Biochemist: The target is the FlgN protein from Lachnospiraceae, with this sequence: MEKMEKNQYIPVMIQSLKKKSEILDAIMELNIRQSEELENPALDPDDFDKTVEEKSKQMEQLDLLDDGFQELFDRVKDDLKNHQDLYRDEIAQMQDYIRKLTSKSATIQVQEARNKDLMTKKFASVHKQVREVRKSQRVVNQYYKNMMKTNYGEPVFTDKKK

The starting minibinder is: MNLKDMSLEDQFEYSEKRLKLILAKMYSEIAEEFAVFGGEEDKKEYKKAKKEYKKLKKEFEEEF

All structures and binding outcomes here are computed predictions, not laboratory measurements.

What is your verdict on L to I at position 19 with V to D at position 36: a help, a hindrance, or neither?

Structural biologist: A large predicted hindrance, so the starting design remains the current lead. In the binder's first helix, L19 rests against the target's I27, M59, I108 and E112, and V36 against its F73 and K81. The variant cannot be placed reliably on the target. Isoleucine branches closer to the backbone and aspartate brings charge beside an aromatic ring, so either could disturb the fit.

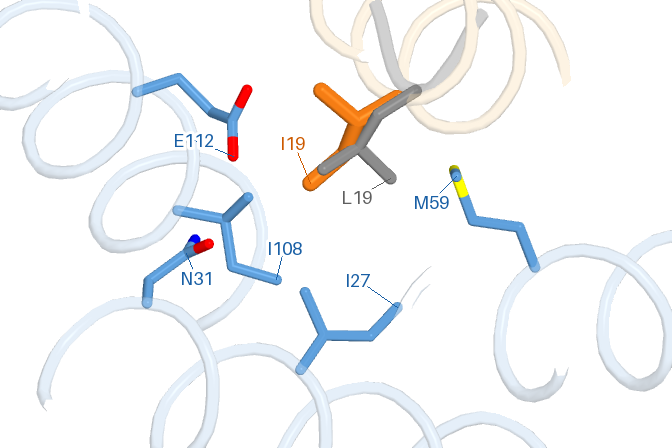
L to I at position 19, overlaid on the earlier pose, with the old side chain gray, the new one orange, and target residues including I27, M59 and I108 blue. The close-ups each come from a single predicted structure, whose polar contacts are dashed; the text goes by what most predictions agree on, which may be fewer bonds.

Biochemist: How would binding shift with L to Q at position 23?

Structural biologist: It is predicted to weaken sharply, so leucine stays. The binder's L23 lies against the target's I108, and with glutamine no dependable binding arrangement emerges. A polar amide probably suits this greasy spot poorly.

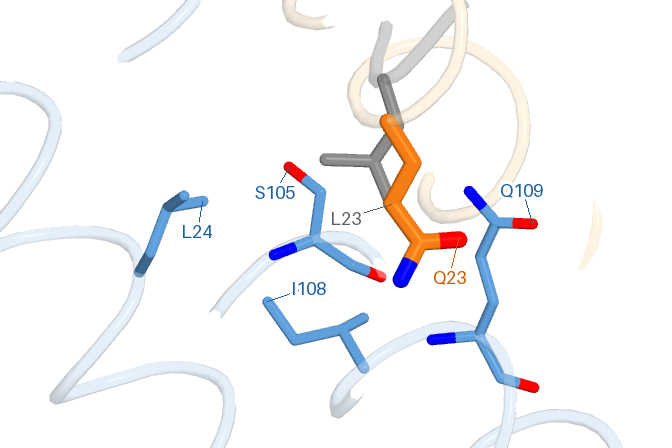
L to Q at position 23, overlaid on the earlier pose, near target L24, S105 and I108.

Biochemist: Tell me if E to N at position 16 with F to L at position 37 compromises binding.

Structural biologist: Yes, predicted binding suffers badly, and neither mutation is kept. The binder's E16 only grazes the target's E112 and K116, while F37 sits against target L80 and Q84. The variant's placement is uncertain. Leucine offers less surface than phenylalanine, and asparagine is a poor helix former, but their effects cannot be separated.

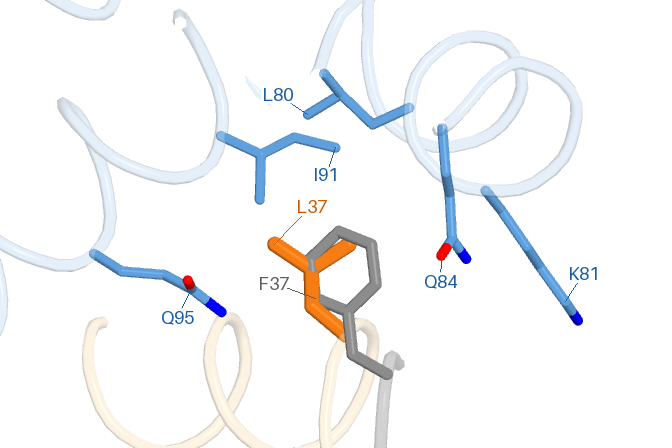
F to L at position 37, near target L80, Q84 and I91.

Biochemist: Is the design with E to V at position 9 better than, worse than, or the same as the current lead?

Structural biologist: Far worse in the prediction, so glutamate stays. The binder's E9 touches the target's M119 and H127 and hydrogen bonds to that histidine. Valine yields no trustworthy complex. It may be too short to reach this surface, and its branched shape is less comfortable in a helix.

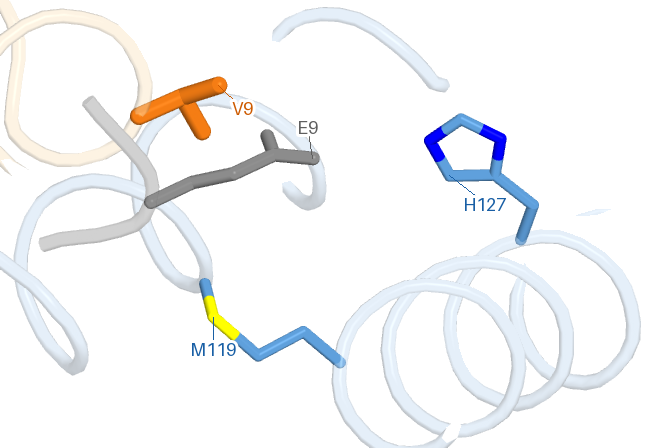
E to V at position 9, near target M119 and H127.

Biochemist: Does F to K at position 12 retain, exceed, or fall short of the current lead's binding?

Structural biologist: It is predicted to fall far short and is dropped. The binder's F12 nestles among the target's Q34, F48, N115, K116 and M119, whereas the lysine design finds no convincing placement. Lysine probably cannot fill the space of a flat ring, and it would bring positive charge near target K116.

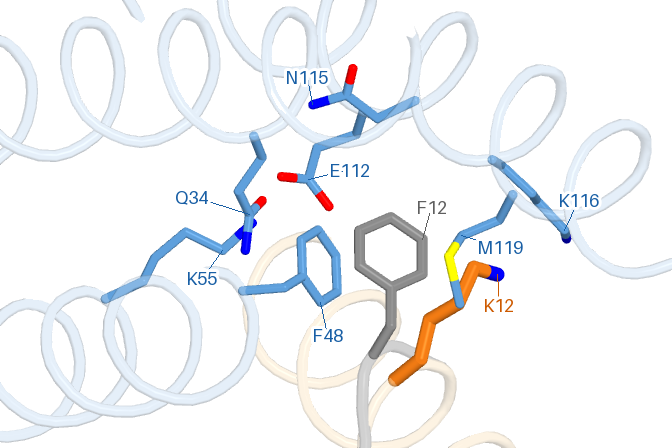
F to K at position 12, overlaid on the earlier pose, near target F48, K116 and M119.

Biochemist: Is L to R at position 8 with E to G at position 29 a help, a hindrance, or neither?

Structural biologist: A large predicted help, and this design becomes the current lead. The binder's L8 touches the target's P45, F48 and D49; arginine keeps the proline and phenylalanine contacts and forms a salt bridge to D49. Glycine gives up E29's salt bridge to target K20 and its contact with F69, and only brushes target Q70, but it removes a negative charge from beside target D66.

Elsewhere, binder K25 switches its salt bridge from target D66 to D63, while binder R18 and M26 gain contact with target M59 and D66, respectively. Better charge matching is a plausible explanation, though neither mutation can take the credit alone.

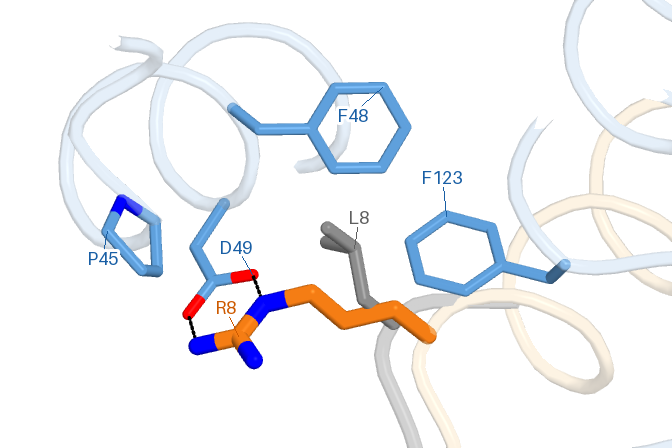
L to R at position 8, near target P45, F48 and D49.

Biochemist: How would binding shift if the binder took on K to S at position 4?

Structural biologist: It is not expected to shift, so lysine stays. This position lies in a binder loop, and neither side chain makes lasting contact with the target.

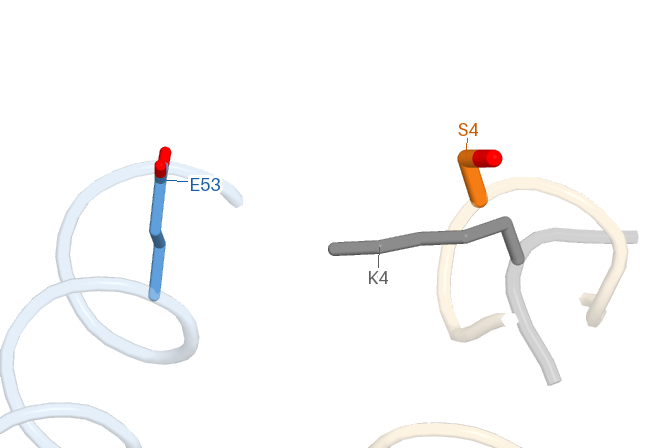
K to S at position 4, shown with target E53.

Biochemist: Does E to Y at position 9 with V to P at position 36 compromise binding?

Structural biologist: No, predicted binding is about the same, and the current lead stands. There, binder E9 touches the target's M119 and F123; tyrosine keeps M119. Proline loses valine's contacts with target F73 and K81. Meanwhile, binder E16 settles against target E112, and binder F34 trades target Q95 for F69 and F73. These adjustments may offset the losses, even though proline usually strains a helix.

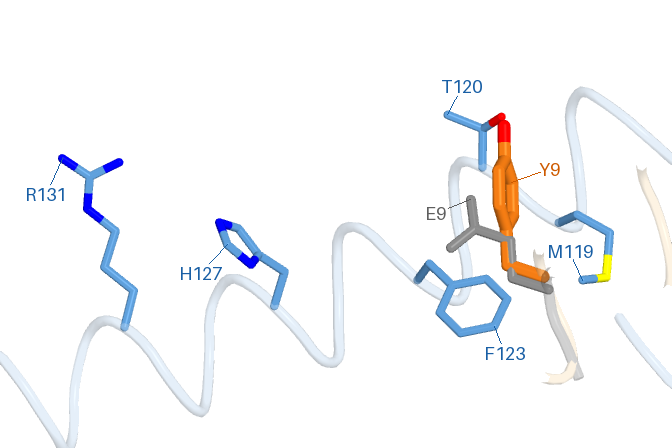
E to Y at position 9, near target M119, F123 and H127.

Biochemist: Is R to N at position 18 better, worse, or the same for binding?

Structural biologist: About the same, as modelled, so arginine stays. The binder's R18 leans on the target's M59 and forms salt bridges with its E60 and D63. Asparagine keeps only the methionine contact, suggesting that those bridges add little, as is common where water competes for the charges.

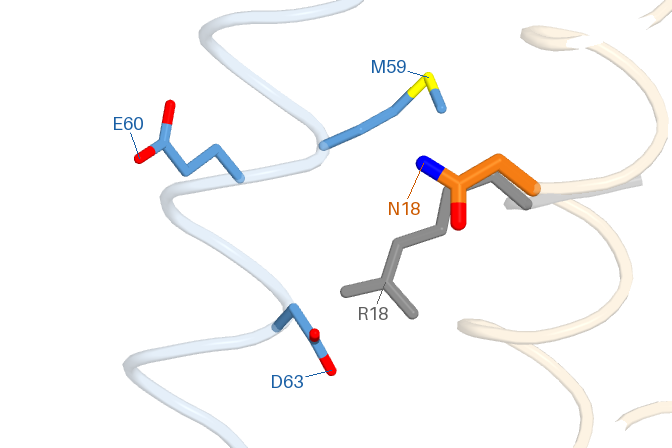
R to N at position 18, near target M59, E60 and D63.

Biochemist: With M to F at position 26 and I to M at position 30, does binding match, exceed, or fall short of the current lead's?

Structural biologist: It falls far short in the prediction, and both mutations are dropped. Binder M26 touches the target's L62 and D66, while phenylalanine meets its K20, D66 and L101. Binder I30 touches target I98 and L101, while methionine meets I98 and T102. Both positions remain engaged, so the contacts do not explain so large a loss. The new shapes may fit less well.

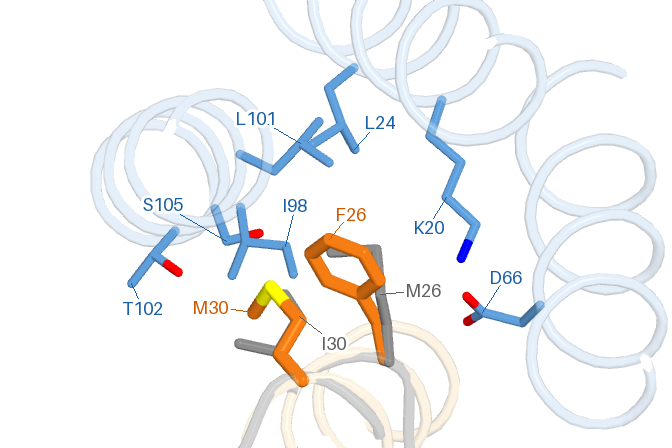
M to F at position 26 and I to M at position 30, near target K20, D66, I98 and L101.

Biochemist: What is your verdict on L to Y at position 23 with G to I at position 29?

Structural biologist: A large hindrance to predicted binding, so the current lead is unchanged. Binder L23 contacts the target's I108, and G29 just skims target Q70. The variant has no reliable bound structure. Both mutations add bulk, so crowding is plausible at either site.

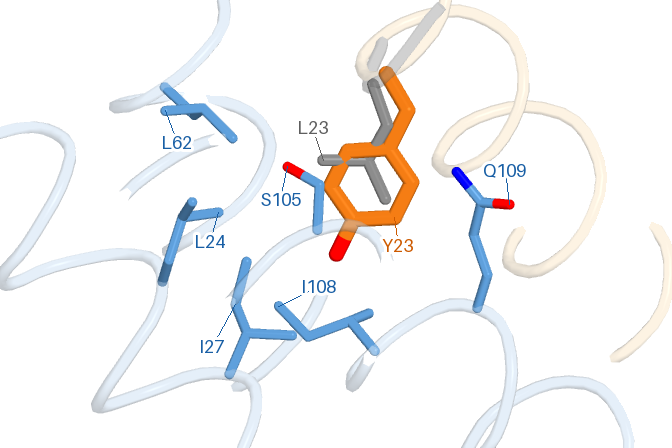
L to Y at position 23, near target L24, I27 and I108.

Biochemist: How would binding shift with R to Y at position 8?

Structural biologist: No real shift is predicted, and arginine stays. Tyrosine preserves the contacts with the target's P45 and F48, loses the salt bridge to its D49, and reaches its F123. Added aromatic contact may stand in for the charge pair, or that pair may matter little.

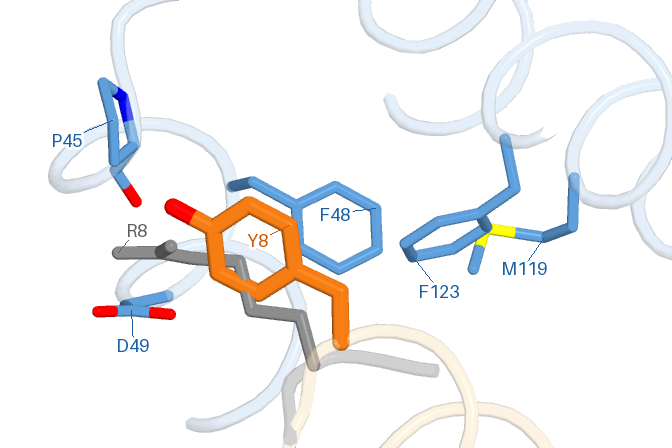
R to Y at position 8, near target P45, F48, D49 and F123.

Biochemist: Tell me if I to K at position 22 compromises binding.

Structural biologist: Yes, predicted binding is weaker, so isoleucine stays. Binder I22 fits against the target's M59, L62 and D63. Lysine forms a salt bridge with D63 but leaves the hydrophobic pair. Binder K25 also loses its own bridge to D63, binder M26 moves from target D66 to K20 and L24, and binder R18 gains a hydrogen bond to target S56. The new interactions apparently do not repay the lost ones.

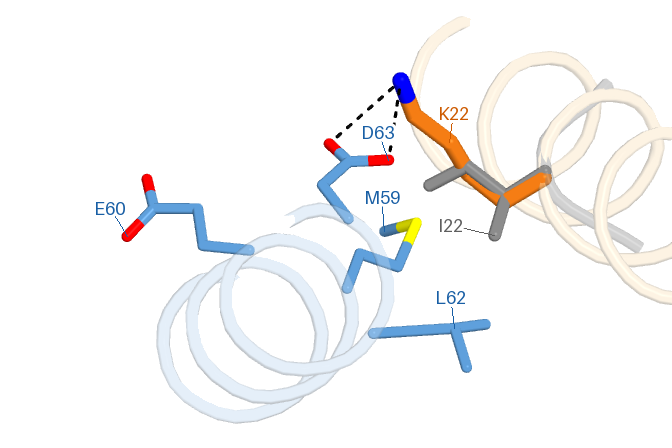
I to K at position 22, near target M59, L62 and D63.

Biochemist: Is E to Y at position 13 with L to M at position 23 better, worse, or the same?

Structural biologist: Computed binding is about the same, and neither mutation is carried forward. Position 13 has no stable target contact with either residue. At position 23, methionine keeps leucine's contact with the target's I108 and extends to its L24 and S105. A flexible nonpolar chain seems an acceptable substitute here.

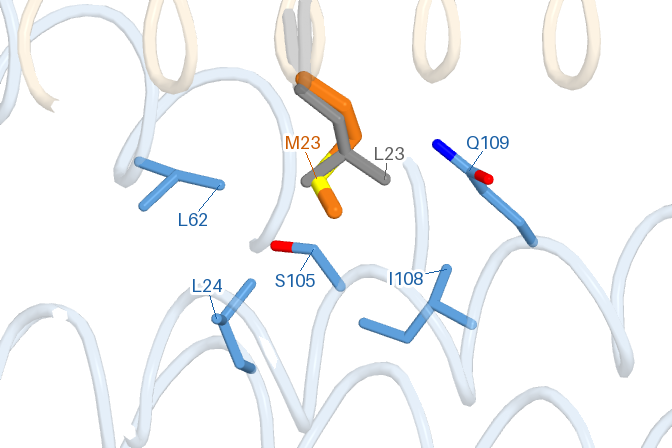
L to M at position 23, near target L24, S105 and I108.

Biochemist: Does E to F at position 33 retain, exceed, or fall short of the current lead's binding?

Structural biologist: It is predicted to exceed it, and this design becomes the current lead. Binder E33 lies against the target's F69, F73 and I98, a hydrophobic setting for a carboxylate. Phenylalanine keeps F73 and I98 and exchanges F69 for target M94 and Q95. The ring probably covers this patch without the cost of stripping water from a charge.

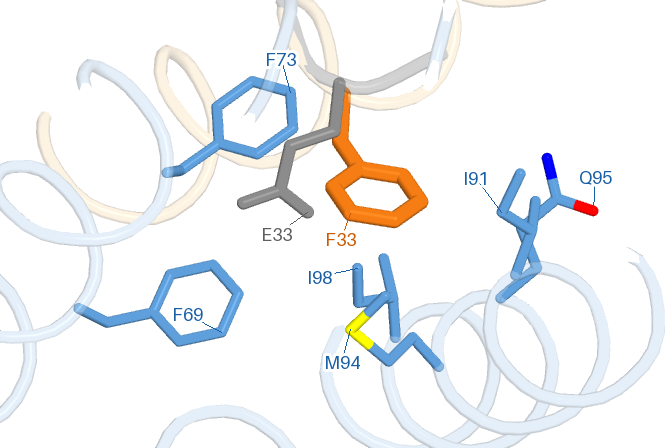
E to F at position 33, near target F73, M94, Q95 and I98.

Biochemist: Is R to N at position 8 with R to K at position 18 a help, a hindrance, or neither?

Structural biologist: Neither, really, by prediction, so both arginines stay. Asparagine still touches the target's P45 and F48, and lysine its M59, but the arginines' salt bridges to target D49, E60 and D63 disappear. Binder Q11 gains a hydrogen bond to D49 and contact with target V52, while binder F12 meets target F48. Those bridges look replaceable.

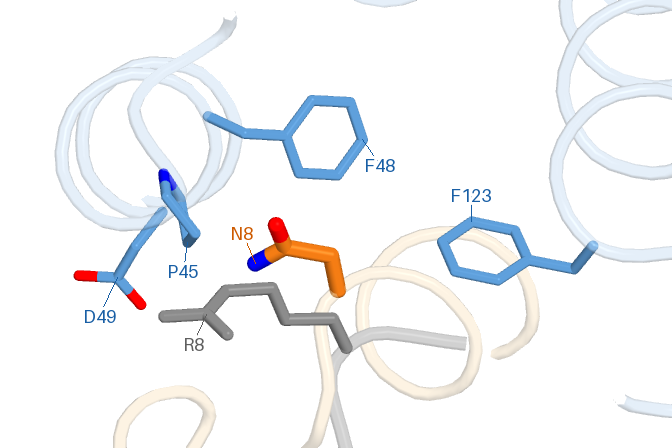
R to N at position 8, near target P45, F48 and D49.

Biochemist: How would binding shift with S to I at position 15?

Structural biologist: It is expected to hold steady, and serine stays. Binder S15 lightly brushes the target's K55 and M59, while isoleucine sits against its K55, S56 and M59. The contacts do not explain why this closer fit brings no gain.

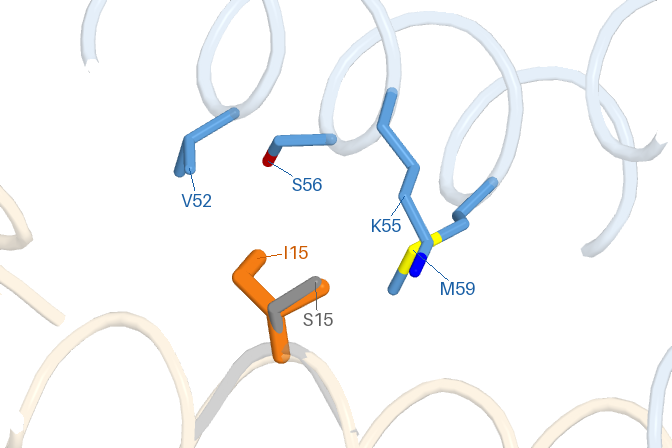
S to I at position 15, near target K55, S56 and M59.

Biochemist: Which design comes out best overall?

Structural biologist: The one carrying L to R at position 8, E to G at position 29 and E to F at position 33. It is predicted to bind far better than the start, with a confidently modelled interface. Its sequence is: MNLKDMSREDQFEYSEKRLKLILAKMYSGIAEFFAVFGGEEDKKEYKKAKKEYKKLKKEFEEEF

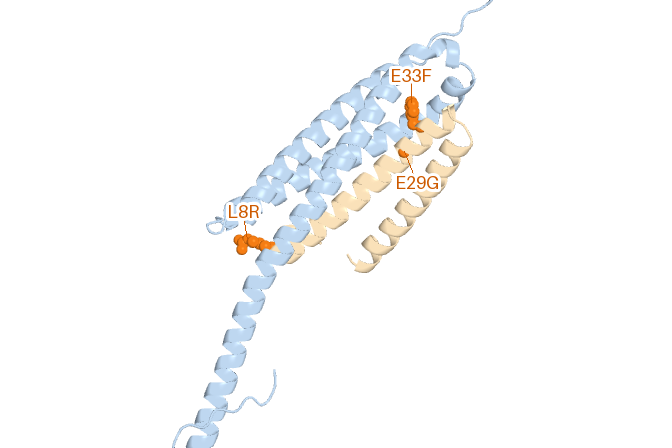
The whole final complex, with the target pale blue, the binder pale orange, and side chains that differ from the start as orange spheres.

Biochemist: What does this target want from a binder?

Structural biologist: The predictions favor a long helix with a largely hydrophobic face. Near one end, they favor the ring of binder F12 by target N115, K116 and M119. In the middle, they favor nonpolar chains of moderate size: I22 against target M59 and L62, and leucine or methionine at position 23 against target I108. Farther along, they prefer phenylalanine to glutamate at position 33, by target F73 and I98. Binder L19, M26, I30 and F37 extend this face and seem worth keeping, though the evidence comes from paired mutations.

At the edges, position 8 accepts arginine, tyrosine or asparagine, position 18 can spare its salt bridges, and position 9 appears to prefer a longer side chain than valine. Small and uncharged looks suitable at position 29, near target D66, again judging from paired mutations. The predictions argue against charged or polar replacements at positions 12, 22 and 23, and suggest caution with added bulk in the middle of the interface.